User: A tryptophan sits amid the binding site on this target, a GGDEF domain-containing protein from Eubacteriales. What does a minibinder need around it?

Target: MFKNLSVTDPLTNMANRRALDEFLAWNWVLYKETKMPISFMMIDIDFFKLYNDNYGHLKGDEVLMLVASYINASCEKGDFVARYGGEEFIVIMLNKDKKEAMKNANNIMQNIYHLNIKHEFSSVSDRLTLSMGITTAHIGTTKEYEDYIKKADEALYEAKQYGRNKYIFIE

Starting binder: MKVEDMSKEELIKESERLLKEFKENKEEMGIADYNIKSVEGLLDIIKKEGLEKGREIAIILLRFMLEYRKKQ

Here is the predicted structure of the unmutated complex.
Amino acid sequence: MFKNLSVTDPLTNMANRRALDEFLAWNWVLYKETKMPISFMMIDIDFFKLYNDNYGHLKGDEVLMLVASYINASCEKGDFVARYGGEEFIVIMLNKDKKEAMKNANNIMQNIYHLNIKHEFSSVSDRLTLSMGITTAHIGTTKEYEDYIKKADEALYEAKQYGRNKYIFIE
Amino acid sequence: MKVEDMSKEELIKESERLLKEFKENKEEMGIADYNIKSVEGLLDIIKKEGLEKGREIAIILLRFMLEYRKKQ
């Protein structure tokens, strides 16, 4: 087996999808047995394609790096953050319930909003905003972590459908 | 000695000893830094919990670490 050295995204230096899978394979087993909640947050940058189309991809890359840095800085020591896709990020919060996860979502959203990254082509704000989907895996769940990633993604979809620039929690 | 017969304090000490071993051998054992950090976080939680609940979690952690080391 070739050694796999790529566990980081080269643009943002965040963990990548491979690192996320490794983190959850390890921690899902451990934390599920401890009967602690695990919260999942999927994040997407609102109107990012439109941002790139109008400001250029170099500016878009700068925004991705800045957003990644601020998401990382808004998370606690035990939290895990990864770039999930082109403009998508995921946060895993170990031993964090719905209330704590939503507080973290609000903190991230406010921090990015106050960066005041101009987005003249957004239809929901004068600046760059995020949409977020959140769910929490409760004690005694029989589902796998992939099911909760999917549920967080579904909540994200709902946040975008109902106006963007918001976070939605689904049970 | 069985893990379930150990005191909370004994479980923490042994887990910290294994964690040091994991840190010193992480590349050989295939342990990423973010997983080291998650164990450190769980130890912090154990130390803050009450005696009974903290001990229960500590047993789970120590068993997990011993099982992982055994597979190496």

Reply: That is target W26, on a helix facing binder helices 2 and 3. All structures and outcomes here are computed predictions, not measurements. Substitutions are always in the binder, and each variant is compared with the reference, the best design so far.

User: What about I57Q and F64M in helix 3? I57 rests on target T34 and M36, F64 on target W26 and L30.

Reply: The modelled interaction gets weaker. Q57 hydrogen-bonds to the target T34 backbone but leaves M36, while M64 adds target V29. Lost nonpolar packing at 57 may outweigh these gains.

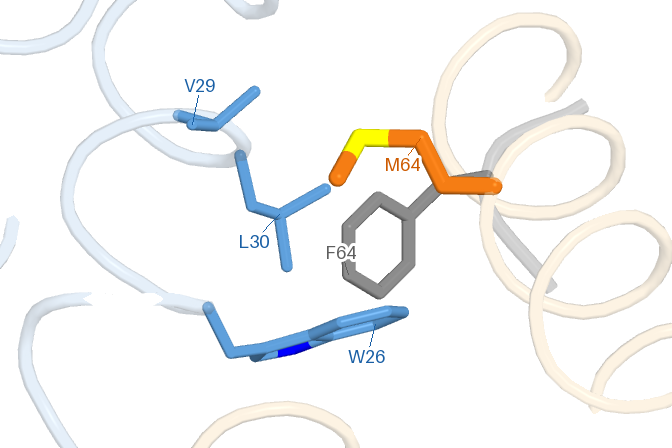
F64M near target W26, V29 and L30, with the old side chain gray, the new orange and the target blue. Throughout, dashed lines are the polar contacts of just the one model drawn; the discussion ignores those that don't recur across predictions.

User: And Y34V with I60N? Y34, in helix 2, touches target A19, F23 and F80 and hydrogen-bonds to E22; I60, in helix 3, meets target E33 and T34.

Reply: The pair is expected to hurt. N60 gains a hydrogen bond to the target E33 backbone, but V34 keeps only target F23 and F80, probably lacking the reach for more.

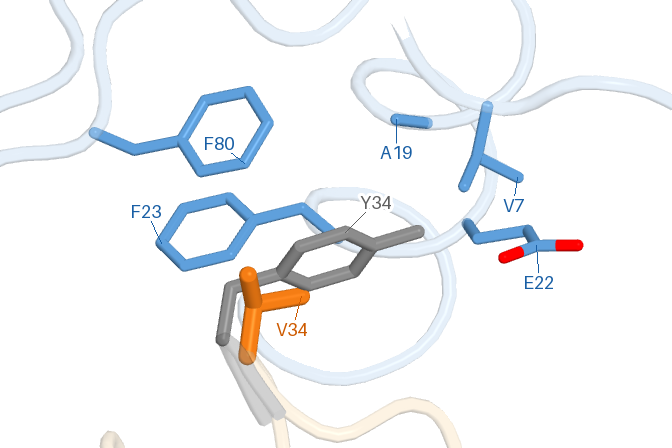
Y34V near target A19, E22, F23 and F80.

User: K53R and F64H? K53, in helix 3, has no steady contact; F64 lies against target W26 and L30.

Reply: This variant is superior by the score and becomes the reference. R53 hydrogen-bonds to the target T34 backbone, and H64 to target E33 while touching V29 and L30. Either new bond could help anchor helix 3.

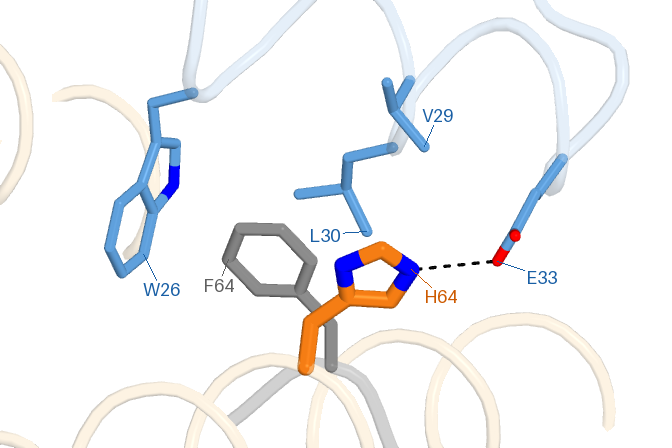
F64H near target W26, V29, L30 and E33.

User: What if Y34S and R53H replace the residues bonded to target E22 and T34?

Reply: That is predicted to destabilize the complex. S34 touches only target F23 and F80, and H53 has no lasting partner. Both seem too short to make the former bonds.

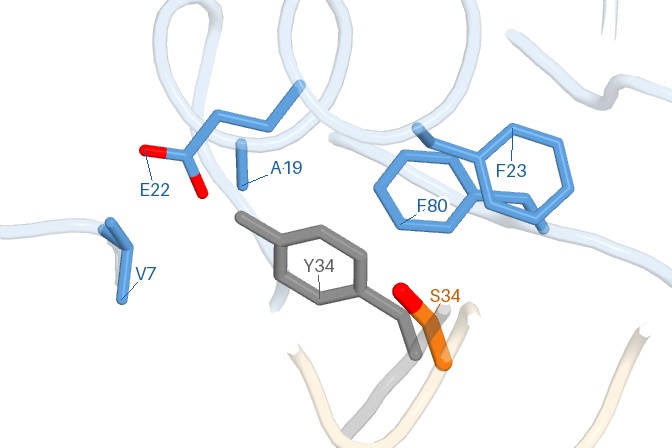
Y34S near target A19, E22, F23 and F80.

User: How about G41A, I60V, Y68H and K70A? I60 touches target E33 and T34, Y68 touches target W26, and the others have no steady contacts.

Reply: Together they are expected to help, and all four enter the reference. V60 and H68 keep those partners, A41 grazes target K77 and G78, and A70 stays uninvolved. Alanine favors helices more than glycine, but the contacts don't explain the gain.

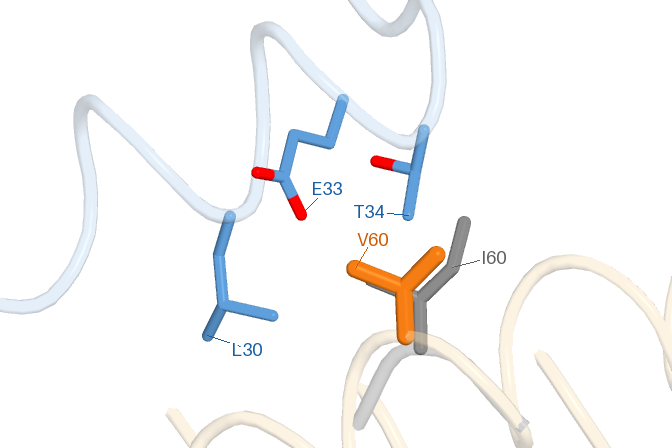
I60V near target L30, E33 and T34.

User: K37R and L42F, in helix 2? K37 has no regular partner, and L42 touches target L30.

Reply: The modelled interaction is about unchanged, so the reference stays. F42 spreads over target L30, Y31, T34 and M36, and R37 brushes target K77 and G78. Packing lost by binder Y34 and N35 may offset this.

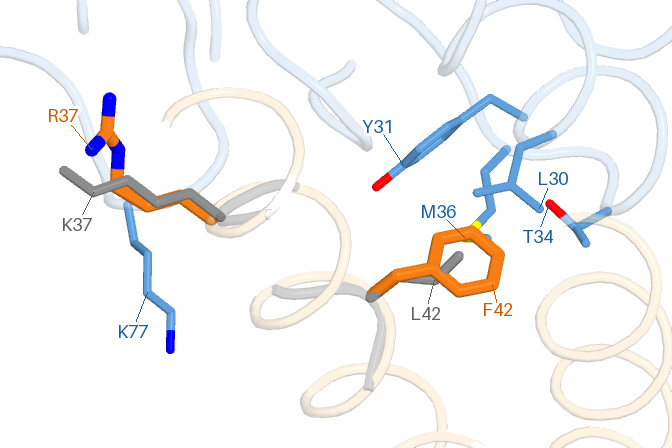
L42F and K37R near target L30, Y31, T34, M36 and K77.

User: And L42F, again at target L30, with S7T in a loop outside the interface?

Reply: It is about level by the score and is not kept. F42 reaches the same four target residues, T7 none. Broader contact alone apparently isn't enough.

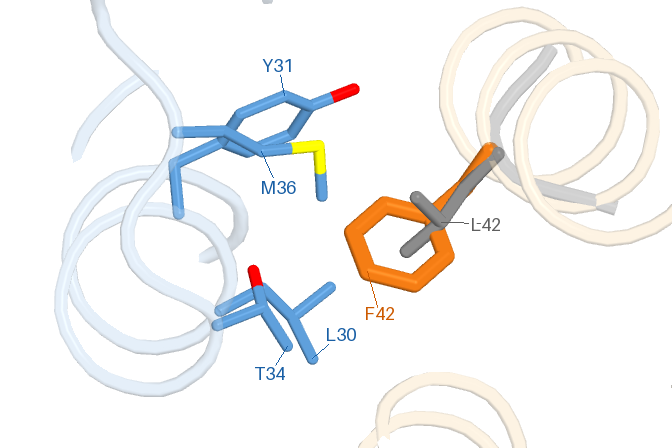
L42F near target L30, Y31, T34 and M36.

User: What of E27K, D44E, R53K and H64F? Binder E27 has no steady contact, D44 forms a salt bridge with target K77, and R53 bonds to target T34. H64 now touches target W26 and L30, bonding to the W26 backbone.

Reply: The set is expected to hurt. F64 lies on target W26, V29 and L30, while the other three make no stable contact. Losing the salt bridge and both hydrogen bonds is a plausible cause, though their shares can't be separated.

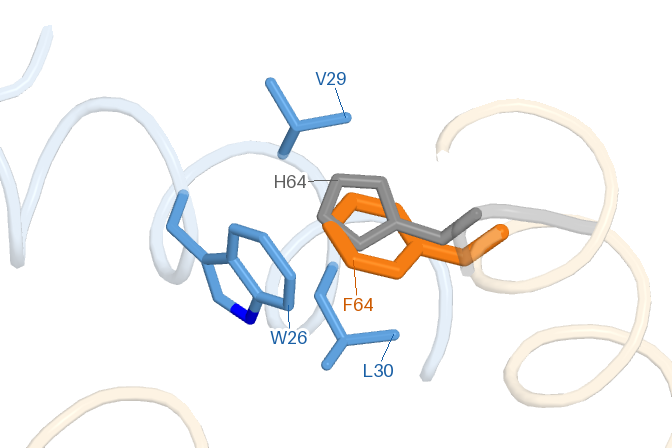
H64F near target W26, V29 and L30.

User: E27A and H64E, changing that free loop residue and the histidine against target W26 and L30?

Reply: The modelled interaction gets much weaker. A27 remains free, and E64 retains only target L30. Glutamate gives up the tryptophan contact and may be repelled by nearby target E33.

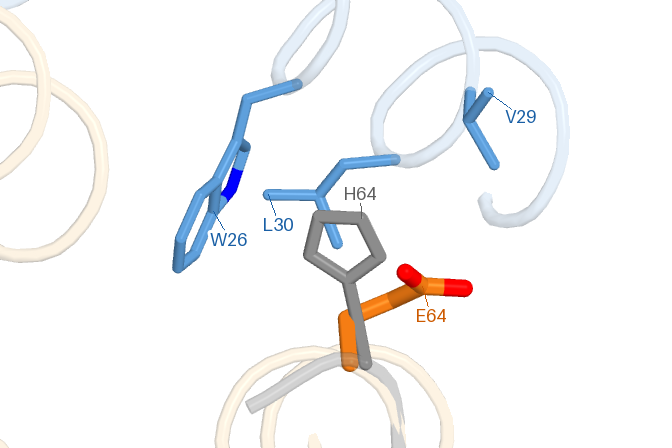
H64E near target W26, V29 and L30.

User: Y34W with R53K? Y34 contacts target A19, E22, F23 and F80; R53 holds the target T34 backbone.

Reply: This variant is inferior by the score. W34 adds target V7 but loses E22, and K53 makes no steady bond. A larger ring seemingly cannot replace the hydroxyl, nor a simple positive charge the guanidinium group.

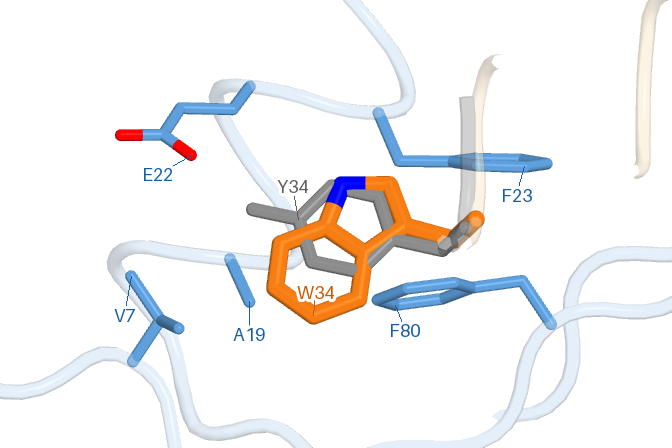
Y34W near target V7, A19, E22, F23 and F80.

User: Y34I and N35Y, changing that same tyrosine and its neighbor, which leans on target W26?

Reply: They are predicted to destabilize the complex. Both keep their packing partners, but the hydrogen bond to target E22 disappears. The binder also shifts, taking its I31 off target W26 and breaking its H64 bond there, which may add to the cost.

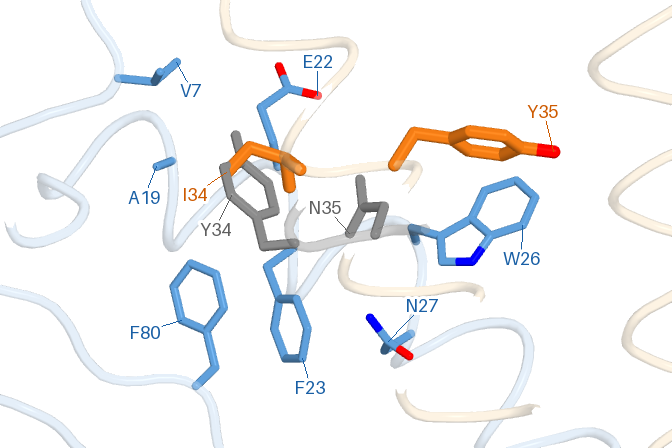
Y34I and N35Y near target E22, F23, W26 and F80.

User: Y34M and S38D? The present residues hydrogen-bond to target E22 and N27, respectively.

Reply: This is expected to hurt badly. The binder cannot be placed reliably, so there are no trustworthy contacts to explain it. Burying a charge at 38 is one possible problem.

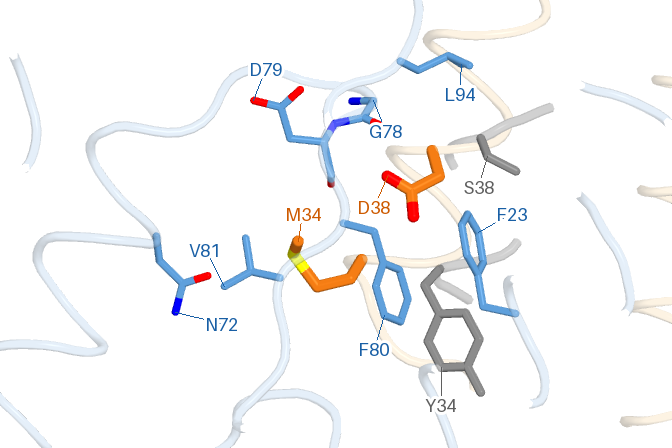
Y34M and S38D with target F23, F80 and L94.

User: N35W and L42V, at the positions touching target W26 and L30?

Reply: The variant is far inferior by the score. W35 still meets target W26, and V42 touches target L30 and Y31. However, binder Y34 loses target E22 and binder I31 leaves W26, suggesting that the bulky new ring displaces its neighbors.

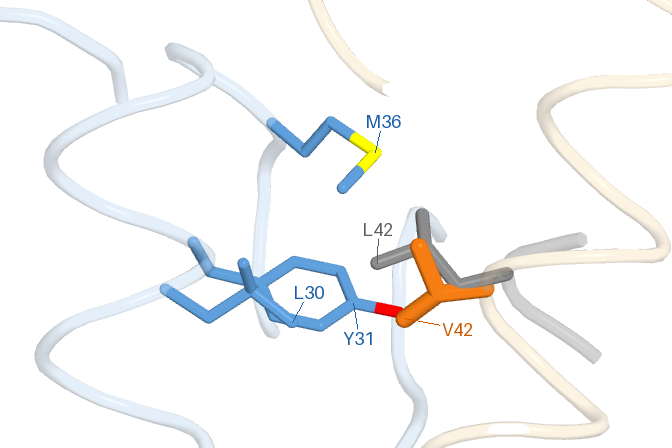
L42V near target L30, Y31 and M36.

User: L42K and R53L? L42 sits on target L30, and R53 bonds to target T34.

Reply: They are predicted to destabilize the complex greatly. K42 touches target L30 and Y31 and hydrogen-bonds to T34, while L53 loses contact. Placing a charge in a largely nonpolar patch may compound the loss of arginine's bond.

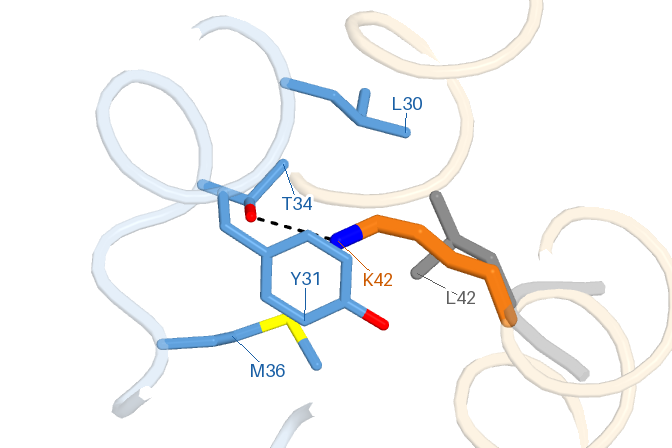
L42K near target L30, Y31, T34 and M36.

User: What about V39T with L42F? In helix 2, V39 rests on target W26 and L42 on target L30.

Reply: The modelled interaction gets stronger, making this the reference. T39 hydrogen-bonds to target W26, F42 covers target L30, Y31, T34 and M36, and binder N35 gains bonds to target N27 and the E22 backbone. Since the earlier L42F variants were neutral, threonine's hydroxyl on a valine-sized side chain probably matters, perhaps jointly with F42.

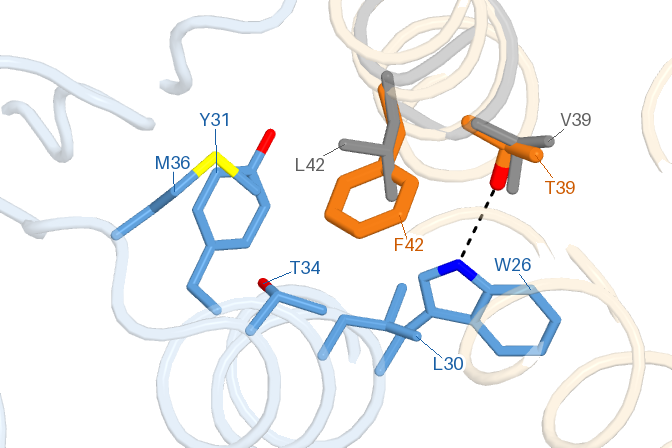
V39T and L42F near target W26, L30, Y31 and M36.

User: Y34L, F42Y, R53D and V60I? Y34 spans target A19, E22, F23 and F80, F42 covers the patch just described, R53 bonds to target T34, and V60 touches target E33 and T34.

Reply: The combination is expected to hurt severely. Y42 and I60 keep their partners, but L34 retains only target F80 and D53 has none, so these two are the likelier causes.

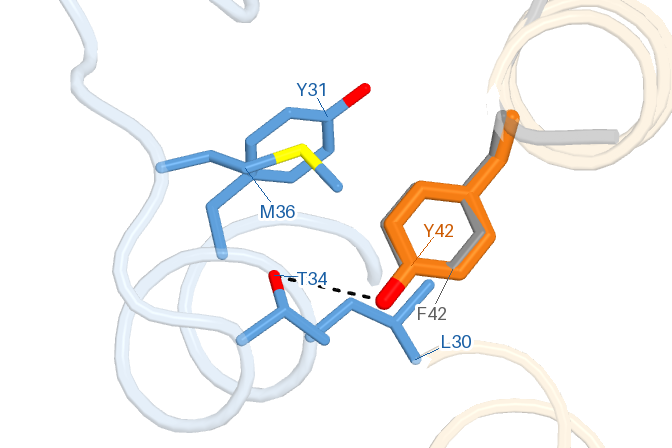
F42Y near target L30, Y31, T34 and M36.

User: Y34E and E40K? Y34 bonds to target E22, while E40, also in helix 2, has no steady partner.

Reply: The modelled interaction gets weaker. E34 touches just target F23 and F80, and K40 stays free. Glutamate loses the hydrogen bond and probably repels target E22.

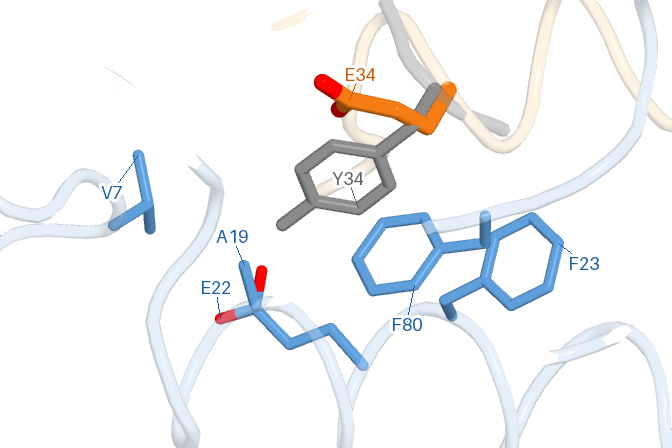
Y34E near target A19, E22, F23 and F80.

User: Which design is best overall?

Reply: The one carrying V39T, G41A, L42F, K53R, I60V, F64H, Y68H and K70A. It is far superior to the start by the score, with a confidently predicted interface.

Final binder: MKVEDMSKEELIKESERLLKEFKENKEEMGIADYNIKSTEAFLDIIKKEGLERGREIAIVLLRHMLEHRAKQ

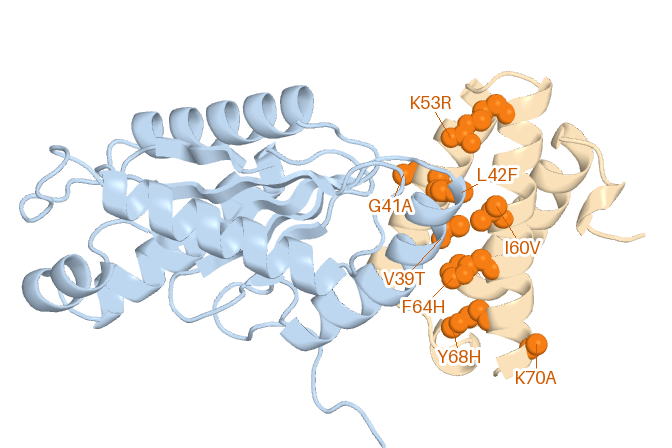
The final complex, with the target pale blue, the binder pale orange and substituted side chains as orange spheres.

User: So what does this target want from a binder?

Reply: The predictions favor nonpolar packing combined with well-placed hydrogen bonds, though substitutions come in groups, so individual roles are inferred. On binder helix 2, they favor tyrosine at 34, covering target F23 and F80 while bonding to E22, and threonine at 39 against target W26, paired with phenylalanine at 42 over target L30, Y31 and M36. Small, neutral polar residues at 35 and 38 serve target N27, and aspartate at 44 meets target K77.

On helix 3, they favor arginine at 53 for the target T34 backbone, nonpolar residues at 57 and 60, and histidine at 64 beside target W26. They disfavor variants that replace binder Y34 or R53, put a large ring at 35, an acid at 38 or 64, or lysine at 42.